The target is an HTH arsR-type domain-containing protein from Hyphomicrobiales: MPSPAPDIEIAALGPAEIRSAAEVFKGLGHDGRLAALAFLADGEKSVGDICDHLHLNQPATSQILAALRASRLVAFRRDGKNVLYQLAAPELADLIRIAGRLKF

The starting binder is a nanobody: QVQLQESGGGLVAAGGSLRLSCAASGNISSINAMGWYRQAPGKERELVASILRRGATHYADSVKGRFTISRDNAKNTVYLAMASLKPEDTAVYYCAAADDPQDEVFYTDEEDYDYWGQGTQVTVSS

Predicted starting complex, target first:
């Protein structure tokens, strides 16, 4: 079974890489943002889909999405009247999955 | 100033595969969206696929499941792996890049792309 693409050795991360990783974790550290990202893990969703999934109104959902865009954790595109969101990187799904498994 | 150089085009039989490459050079630090457009004879240029620096992708419906866009940020190179090629895929394929360091947005309109390669011909024979 072939190995996945080479990963950065954790001990070899330099200061810029550490800062970048810390910003990713800061963006993930919020219940609403994390719930929205988890919903996006299997593909792109409309704002309406996200509202329905989170059980929030549009202004609250829009605030979550604005914060996710500011953290560069989501990407988006227009499709007619809809705006469709997806994870900015597929690896974010892996981070969320791992975090969900950690039990202390 | 950003320069884009395509390679990998050619003639291939229907059902075959090709892999296009697009190497970016110059002042590339602000480039986020990169992608492939194609133009068949007598037709308008259309989006094929796009990819953002962090890896999010978007595909035209006509190529979904057959084409894969990928990106190697260390080499500043974007790839288009094309499988199950059809005669309808015959076109000149252009690499394009957008200068937008602020947002993770996919552009659908070709005028939103700031830089273009010269194109590489892909011909799929029946």
């Amino acid at each position: 079974m072939p190995s996945p693409a080479p990963d950065i050795e954790i001990a070899a991360l330099g200061p810029a890489e550490i800062r970048s990783a810390a910003e990713v974790f800061k963006g993930l550290g919020h219940d609403g943002r994390l719930a929205a990202l988890a919903f996006l893990a299997d593909g792109e969703k409309s704002v309406g889909d996200i509202c329905d999934h989170l059980h929030l109104n549009q202004p609250a959902t829009s605030q979550i999405l604005a914060a996710l865009r500011a953290s560069r954790l989501v990407a988006f595109r227009r499709d007619g009247k809809n705006v469709l969101y997806q994870l900015a990187a597929p690896e974010l799904a892996d981070l969320i999955r791992i975090a969900g498994r950690l039990k202390f | 100033q950003v320069q884009l150089q395509e390679s990998g085009g050619g003639l291939v039989a229907a059902g075959g595969s090709l892999r296009l490459s697009c190497a970016a050079s110059g002042n590339i630090s602000s480039i986020n969206a990169m992608g492939w457009y194609r133009q068949a004879p007598g037709k308008e240029r259309e989006l094929v696929a796009s990819i953002l620096r962090r890896g999010a992708t978007h595909y035209a419906d006509s190529v979904k499941g057959r084409f894969t866009i990928s990106r190697d940020n260390a080499k500043n190179t974007v790839y288009l792996a094309m499988a199950s090629l059809k005669p309808e895929d015959t076109a000149v394929y252009y690499c394009a890049a957008a200068d937008d360091p602020q947002d993770e947005v996919f552009y659908t309109d070709e005028e939103d792309y700031d830089y273009w390669g010269q194109g590489t011909q892909v011909t799929v024979s029946s």

The site spans target strand residues V74 to R78, Q86 and L87, helix residue R69, and loop residues R72 and A88. It offers several arginines and exposed backbone, which the binder meets with CDR2 (around positions 52 to 58) and CDR3 (around 99 to 110). Numbering is sequential along each chain, not by an antibody scheme.

All structures and binding outcomes here are computed, not measured. Each step changes the baseline, the best design so far.

## Step 1: A56->Y + P101->D + E104->Y

Binder A56 rests against target Q86 and A88, and P101's backbone hydrogen-bonds to target R72. Binder E104 forms a salt bridge with R72 and pairs backbones with target F76. With these changes in place, predicted binding falls sharply. No reliable pose emerges; crowding at 56 or the lost salt bridge could contribute.

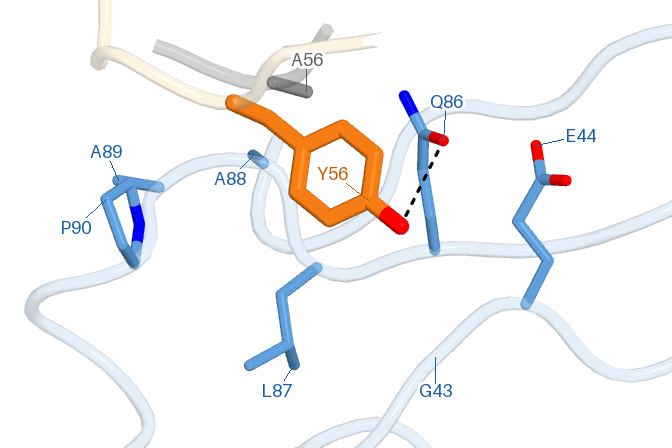
A56->Y near target Q86 and A88, with the old side chain gray, the new one orange and target residues blue. Dashes in these pictures mark polar contacts in a single prediction; a bond that most other predictions lack is treated as absent in the text.

## Step 2: L52->E + R54->L + E104->W

Binder L52 grazes target A75, R54 hydrogen-bonds to target R72's backbone and leans on A88, and E104 pairs with R72. With these changes, the binder likely ranks far below the baseline. Its placement is uncertain, and no single change can be blamed.

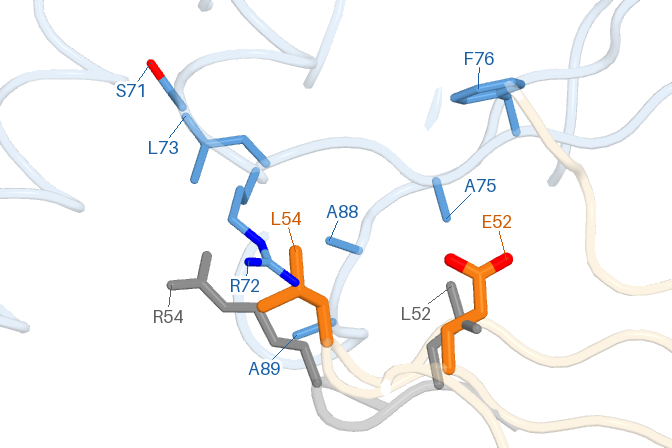
R54->L + L52->E laid onto the earlier pose, near target R72, A75 and A88.

## Step 3: N32->D + R54->W + G55->I + Q102->T

Besides R54, this involves marginal contacts: binder N32 (CDR1) and Q102 with target R72, and G55 with target A88 and P90. The changes give a predicted affinity that is severely compromised. The pose is unresolved; two bulky neighbors may strain CDR2.

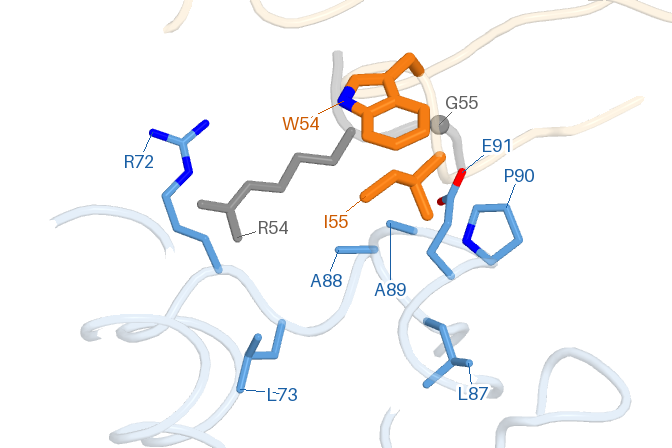
R54->W + G55->I laid onto the earlier pose, near target R72, A88 and P90.

## Step 4: P101->Q

Binder P101 hydrogen-bonds through its backbone to target R72. For the binder carrying glutamine, predicted association is favored over the baseline, and Q101 is kept. It only brushes R72, so contacts do not explain the gain. Removing proline's constraint may let CDR3 settle better.

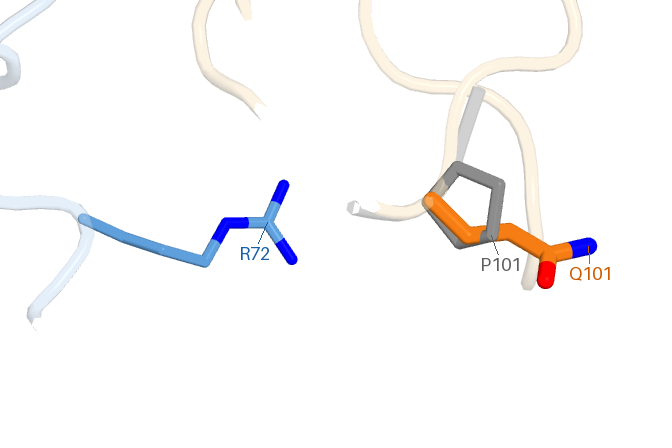
P101->Q beside target R72.

## Step 5: R54->F

Binder R54 reaches target A88 and the backbone of R72. With phenylalanine in place, predicted binding drops steeply. No dependable pose remains, suggesting that a rigid ring cannot replace this flexible hydrogen-bond donor.

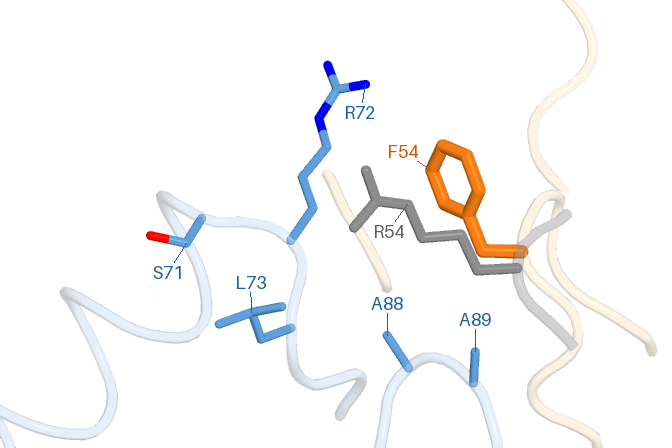
R54->F near target R72 and A88.

## Step 6: N32->F + Q102->L + D103->E + E104->D

Binder N32 and Q102 skim target R72, D103 lies against target F76, and E104 bridges to R72. This variant likely ranks far below the baseline. It cannot be placed reliably. Both acids keep their charge, so their altered reach or the new hydrophobic groups may be responsible.

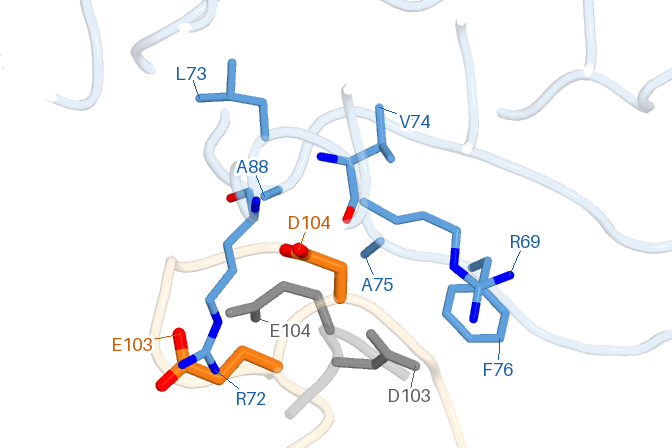
E104->D + D103->E laid onto the earlier pose, near target R69, R72 and F76.

## Step 7: E104->T

Binder E104 contacts target R72, A75 and the F76 backbone. Introduced alone, threonine gives a predicted affinity that is greatly reduced. The pose becomes uncertain, suggesting that this baseline depends on the salt bridge to R72, which a short, neutral side chain cannot make.

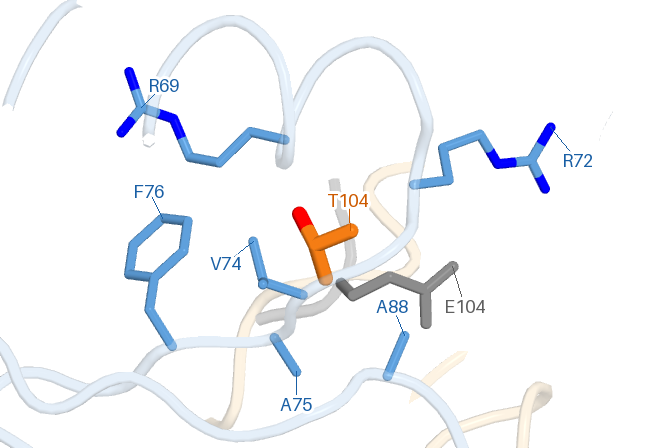
E104->T near target R72, A75 and F76.

## Step 8: L52->G + G55->S + D103->S

Binder L52 and G55 lightly touch target A75 and A88, respectively, while D103 meets F76. The variant's predicted association is strongly disfavored relative to the baseline. No clear pose results. Lost loop support at 52 or lost charge at 103 could contribute.

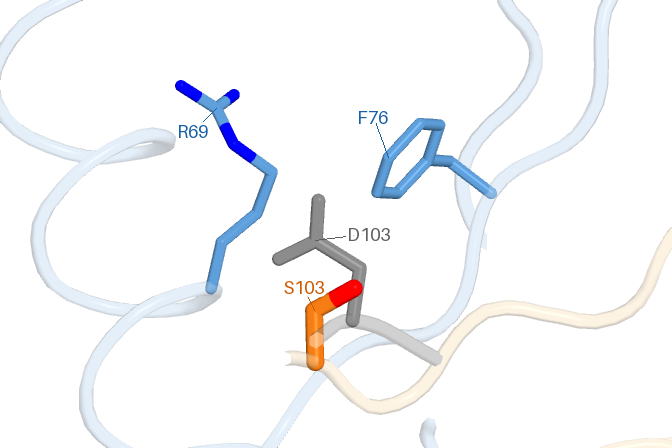
D103->S near target R69 and F76.

## Step 9: R54->G + G55->E + H58->T + D103->Y

Binder R54 and H58 hydrogen-bond to target R72 and R77, respectively; G55 borders A88, and D103 touches F76. With these changes, predicted binding falls sharply. There is no trustworthy pose, plausibly because two hydrogen-bonding side chains and an acid go together.

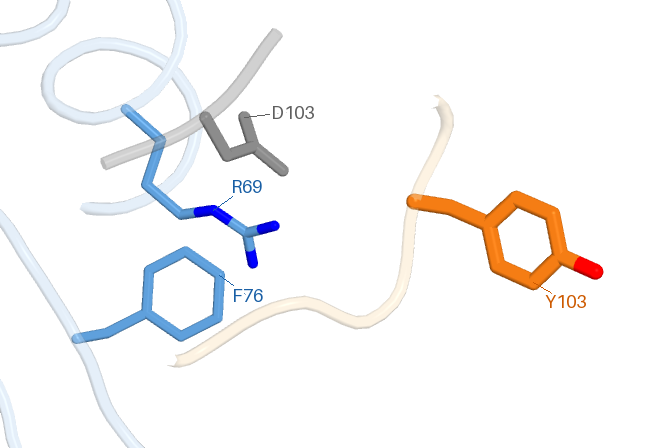
D103->Y laid onto the earlier pose, near target R69 and F76.

## Step 10: L52->M

Binder L52 makes only faint contact with target A75. With methionine, the binder likely ranks far below the baseline. The pose is unresolved, which so slight a contact does not explain. Leucine's branched shape may support the binder's own loops.

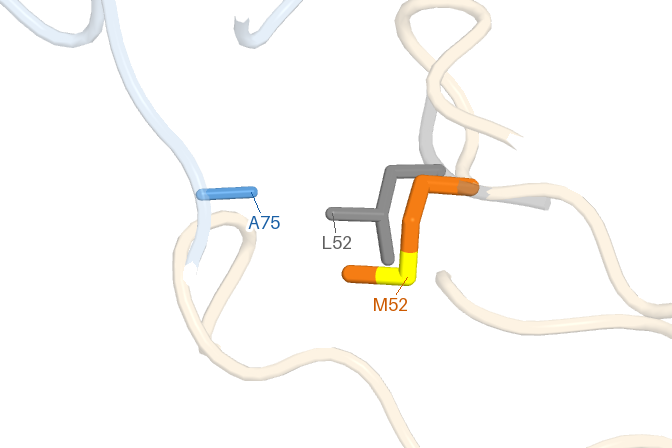
L52->M beside target A75.

## Step 11: Q102->D + V105->E + F106->I

Binder Q102 grazes target R72, V105 lies on F76, and F106 covers A75, R77 and Q86 while pairing backbones with F76. Together, the changes give a predicted affinity that is greatly improved, and all are carried forward.

E105 still touches F76 and adds a salt bridge with target R78. I106 keeps the backbone bond and the A75 and Q86 contacts but leaves R77. D102 remains marginal, and binder R54 leaves A88. Extra negative charge plausibly suits this arginine-rich surface, though no change is isolated.

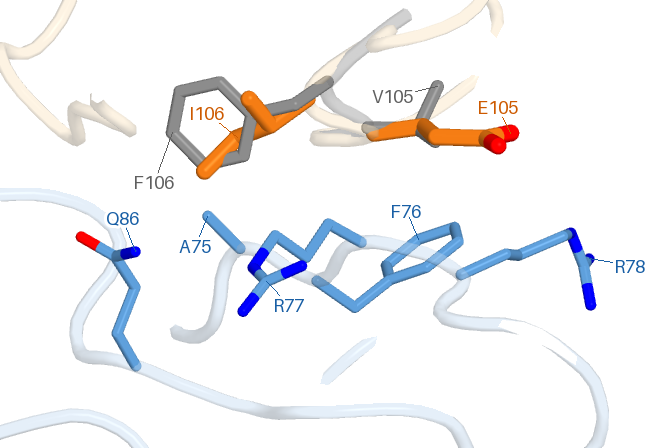
F106->I + V105->E along target A75, F76, R77, R78 and Q86.

## Step 12: A33->S + D99->N + D100->N + E104->T

Binder A33, D99 and D100 have no steady target contact; E104 still bridges to target R72. For this variant, predicted association is favored over the baseline, and all four changes are kept.

T104 touches target R69 and R72 and preserves the F76 backbone bond, while the other three stay out of contact. Binder D103 gives up a salt bridge with R69 and settles against R72, and D102 reaches F76. Binder R54 trades its hydrogen bond for side-on contact with R72, and A56 leaves Q86.

Threonine was costly in step 7. The acids since added at 102 and 105, or the accompanying changes, may make E104 dispensable: a substitution's effect depends on its surroundings.

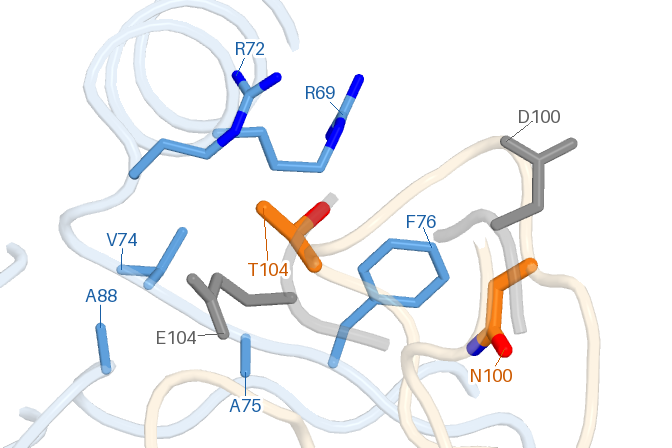
E104->T + D100->N, with target R69, R72 and F76.

## Step 13: L52->I + R54->K + D103->F + T104->E

Binder L52 skims target A75, R54 sits against the like-charged R72, D103 forms a salt bridge with R72, and T104 touches R69 and R72. With these changes in place, predicted binding falls steeply.

Yet E104 regains its salt bridge, K54 hydrogen-bonds to R72's backbone, and binder D102 pairs with R69. F103 loses steady contact, and binder T108 leaves target R77. Those losses, or I52's altered shape, may outweigh the restored bonds.

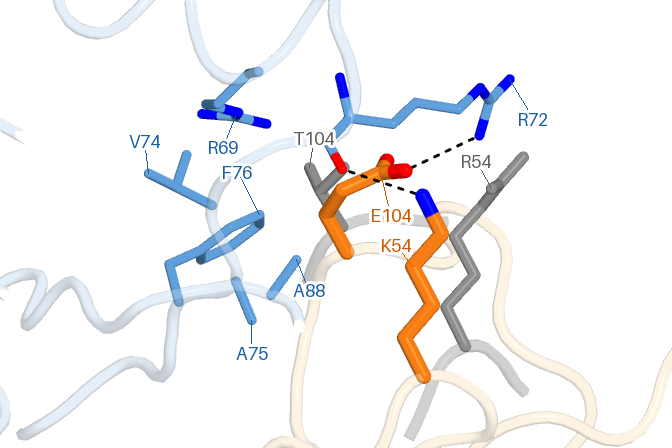
T104->E + R54->K near target R72, F76 and A88.

## Step 14: G55->K

Binder G55 just reaches target A88. With lysine, the binder likely ranks alongside the baseline, which stays as it is. K55 makes no steady contact and probably points into solvent.

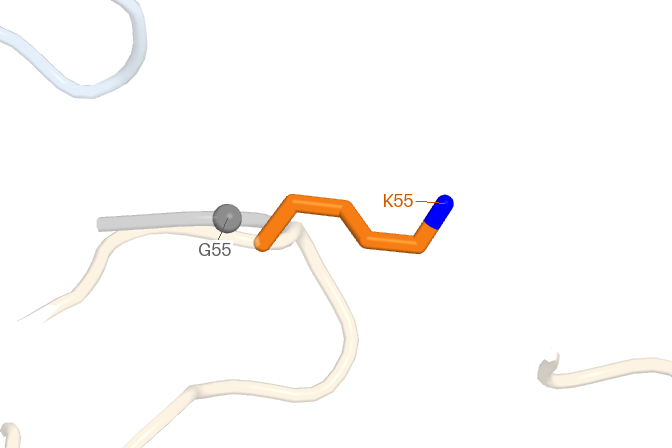
G55->K, with no target residue close enough to draw.

## Step 15: I28->T + S30->G + E110->P

Binder I28 and S30 in CDR1 and E110 in CDR3 have no lasting target contact. The changes give a predicted affinity that is roughly conserved, and they are not kept. The new residues also stay clear of the target, which probably explains the tolerance.

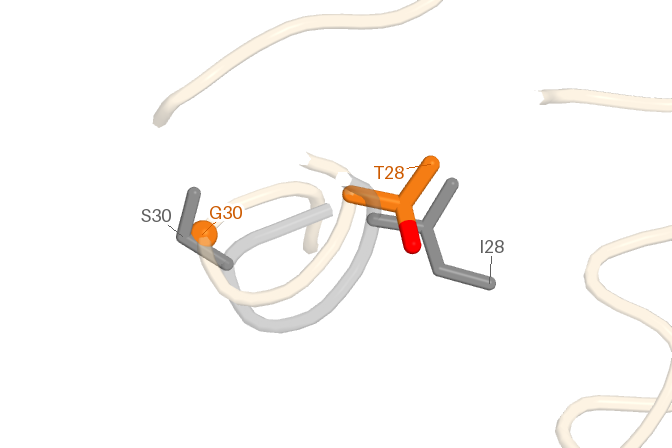
I28->T + S30->G, with no target residue close enough to draw.

## Step 16: T57->V + T104->M + I106->R

Binder T57's backbone hydrogen-bonds to target Q86, T104 touches R69 and R72, and I106 rests on A75. The variant's predicted association is strongly disfavored relative to the baseline.

The backbone bonds survive, but M104 loses R69 and binder D103 loses its close fit against R72. R106 bridges to target E44 and hydrogen-bonds to Q86, yet sits near the positive R77. Repulsion and altered packing may outweigh those gains.

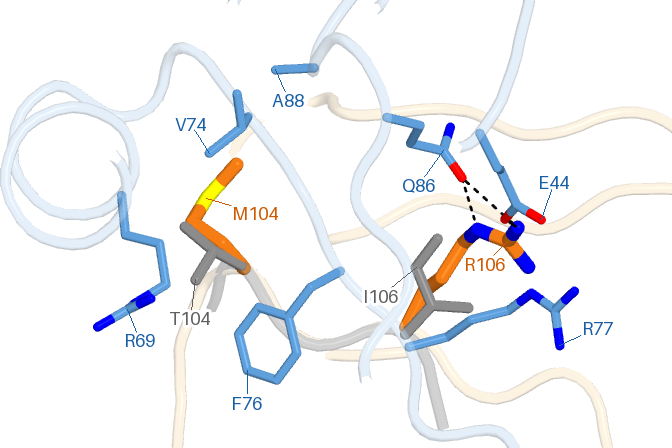
T104->M + I106->R near target E44, R69, R77 and Q86.

## What the target wants

The best design comes from step 12. It has a confidently modelled interface and is predicted to bind far better than the start.

Its sequence is: QVQLQESGGGLVAAGGSLRLSCAASGNISSINSMGWYRQAPGKERELVASILRRGATHYADSVKGRFTISRDNAKNTVYLAMASLKPEDTAVYYCAAANNQDDTEIYTDEEDYDYWGQGTQVTVSS

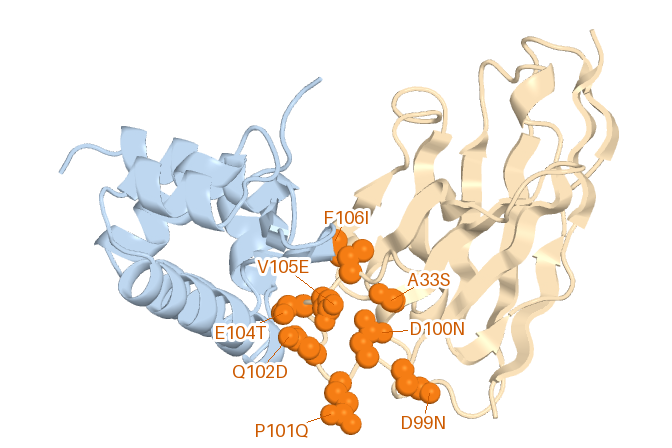
The final complex, with the target pale blue, the binder pale orange and side chains that differ from the start as orange spheres.

The predictions favor a CDR3 that pairs backbones with target F76 through positions 104 and 106 and offers acids to the surrounding arginines: D103 to R72 and E105 to R78. Binder D102 lies against F76, T108 meets R77, and the nonpolar I106 covers A75. Threonine suits 104 in this reworked loop, whereas the earlier loop favors glutamate. Glutamine is preferred to proline at 101.

In CDR2, the predictions favor keeping L52 and R54, along with T57's backbone bond to target Q86 and H58's hydrogen bond to R77. Binder positions 28, 30, 55 and 110 tolerate some variation in the final design.

The predictions argue against methionine at 52 and phenylalanine at 54. Less certainly, since these come only in combinations, they argue against removing the acid at 103 or placing a positive charge at 106, beside target R77.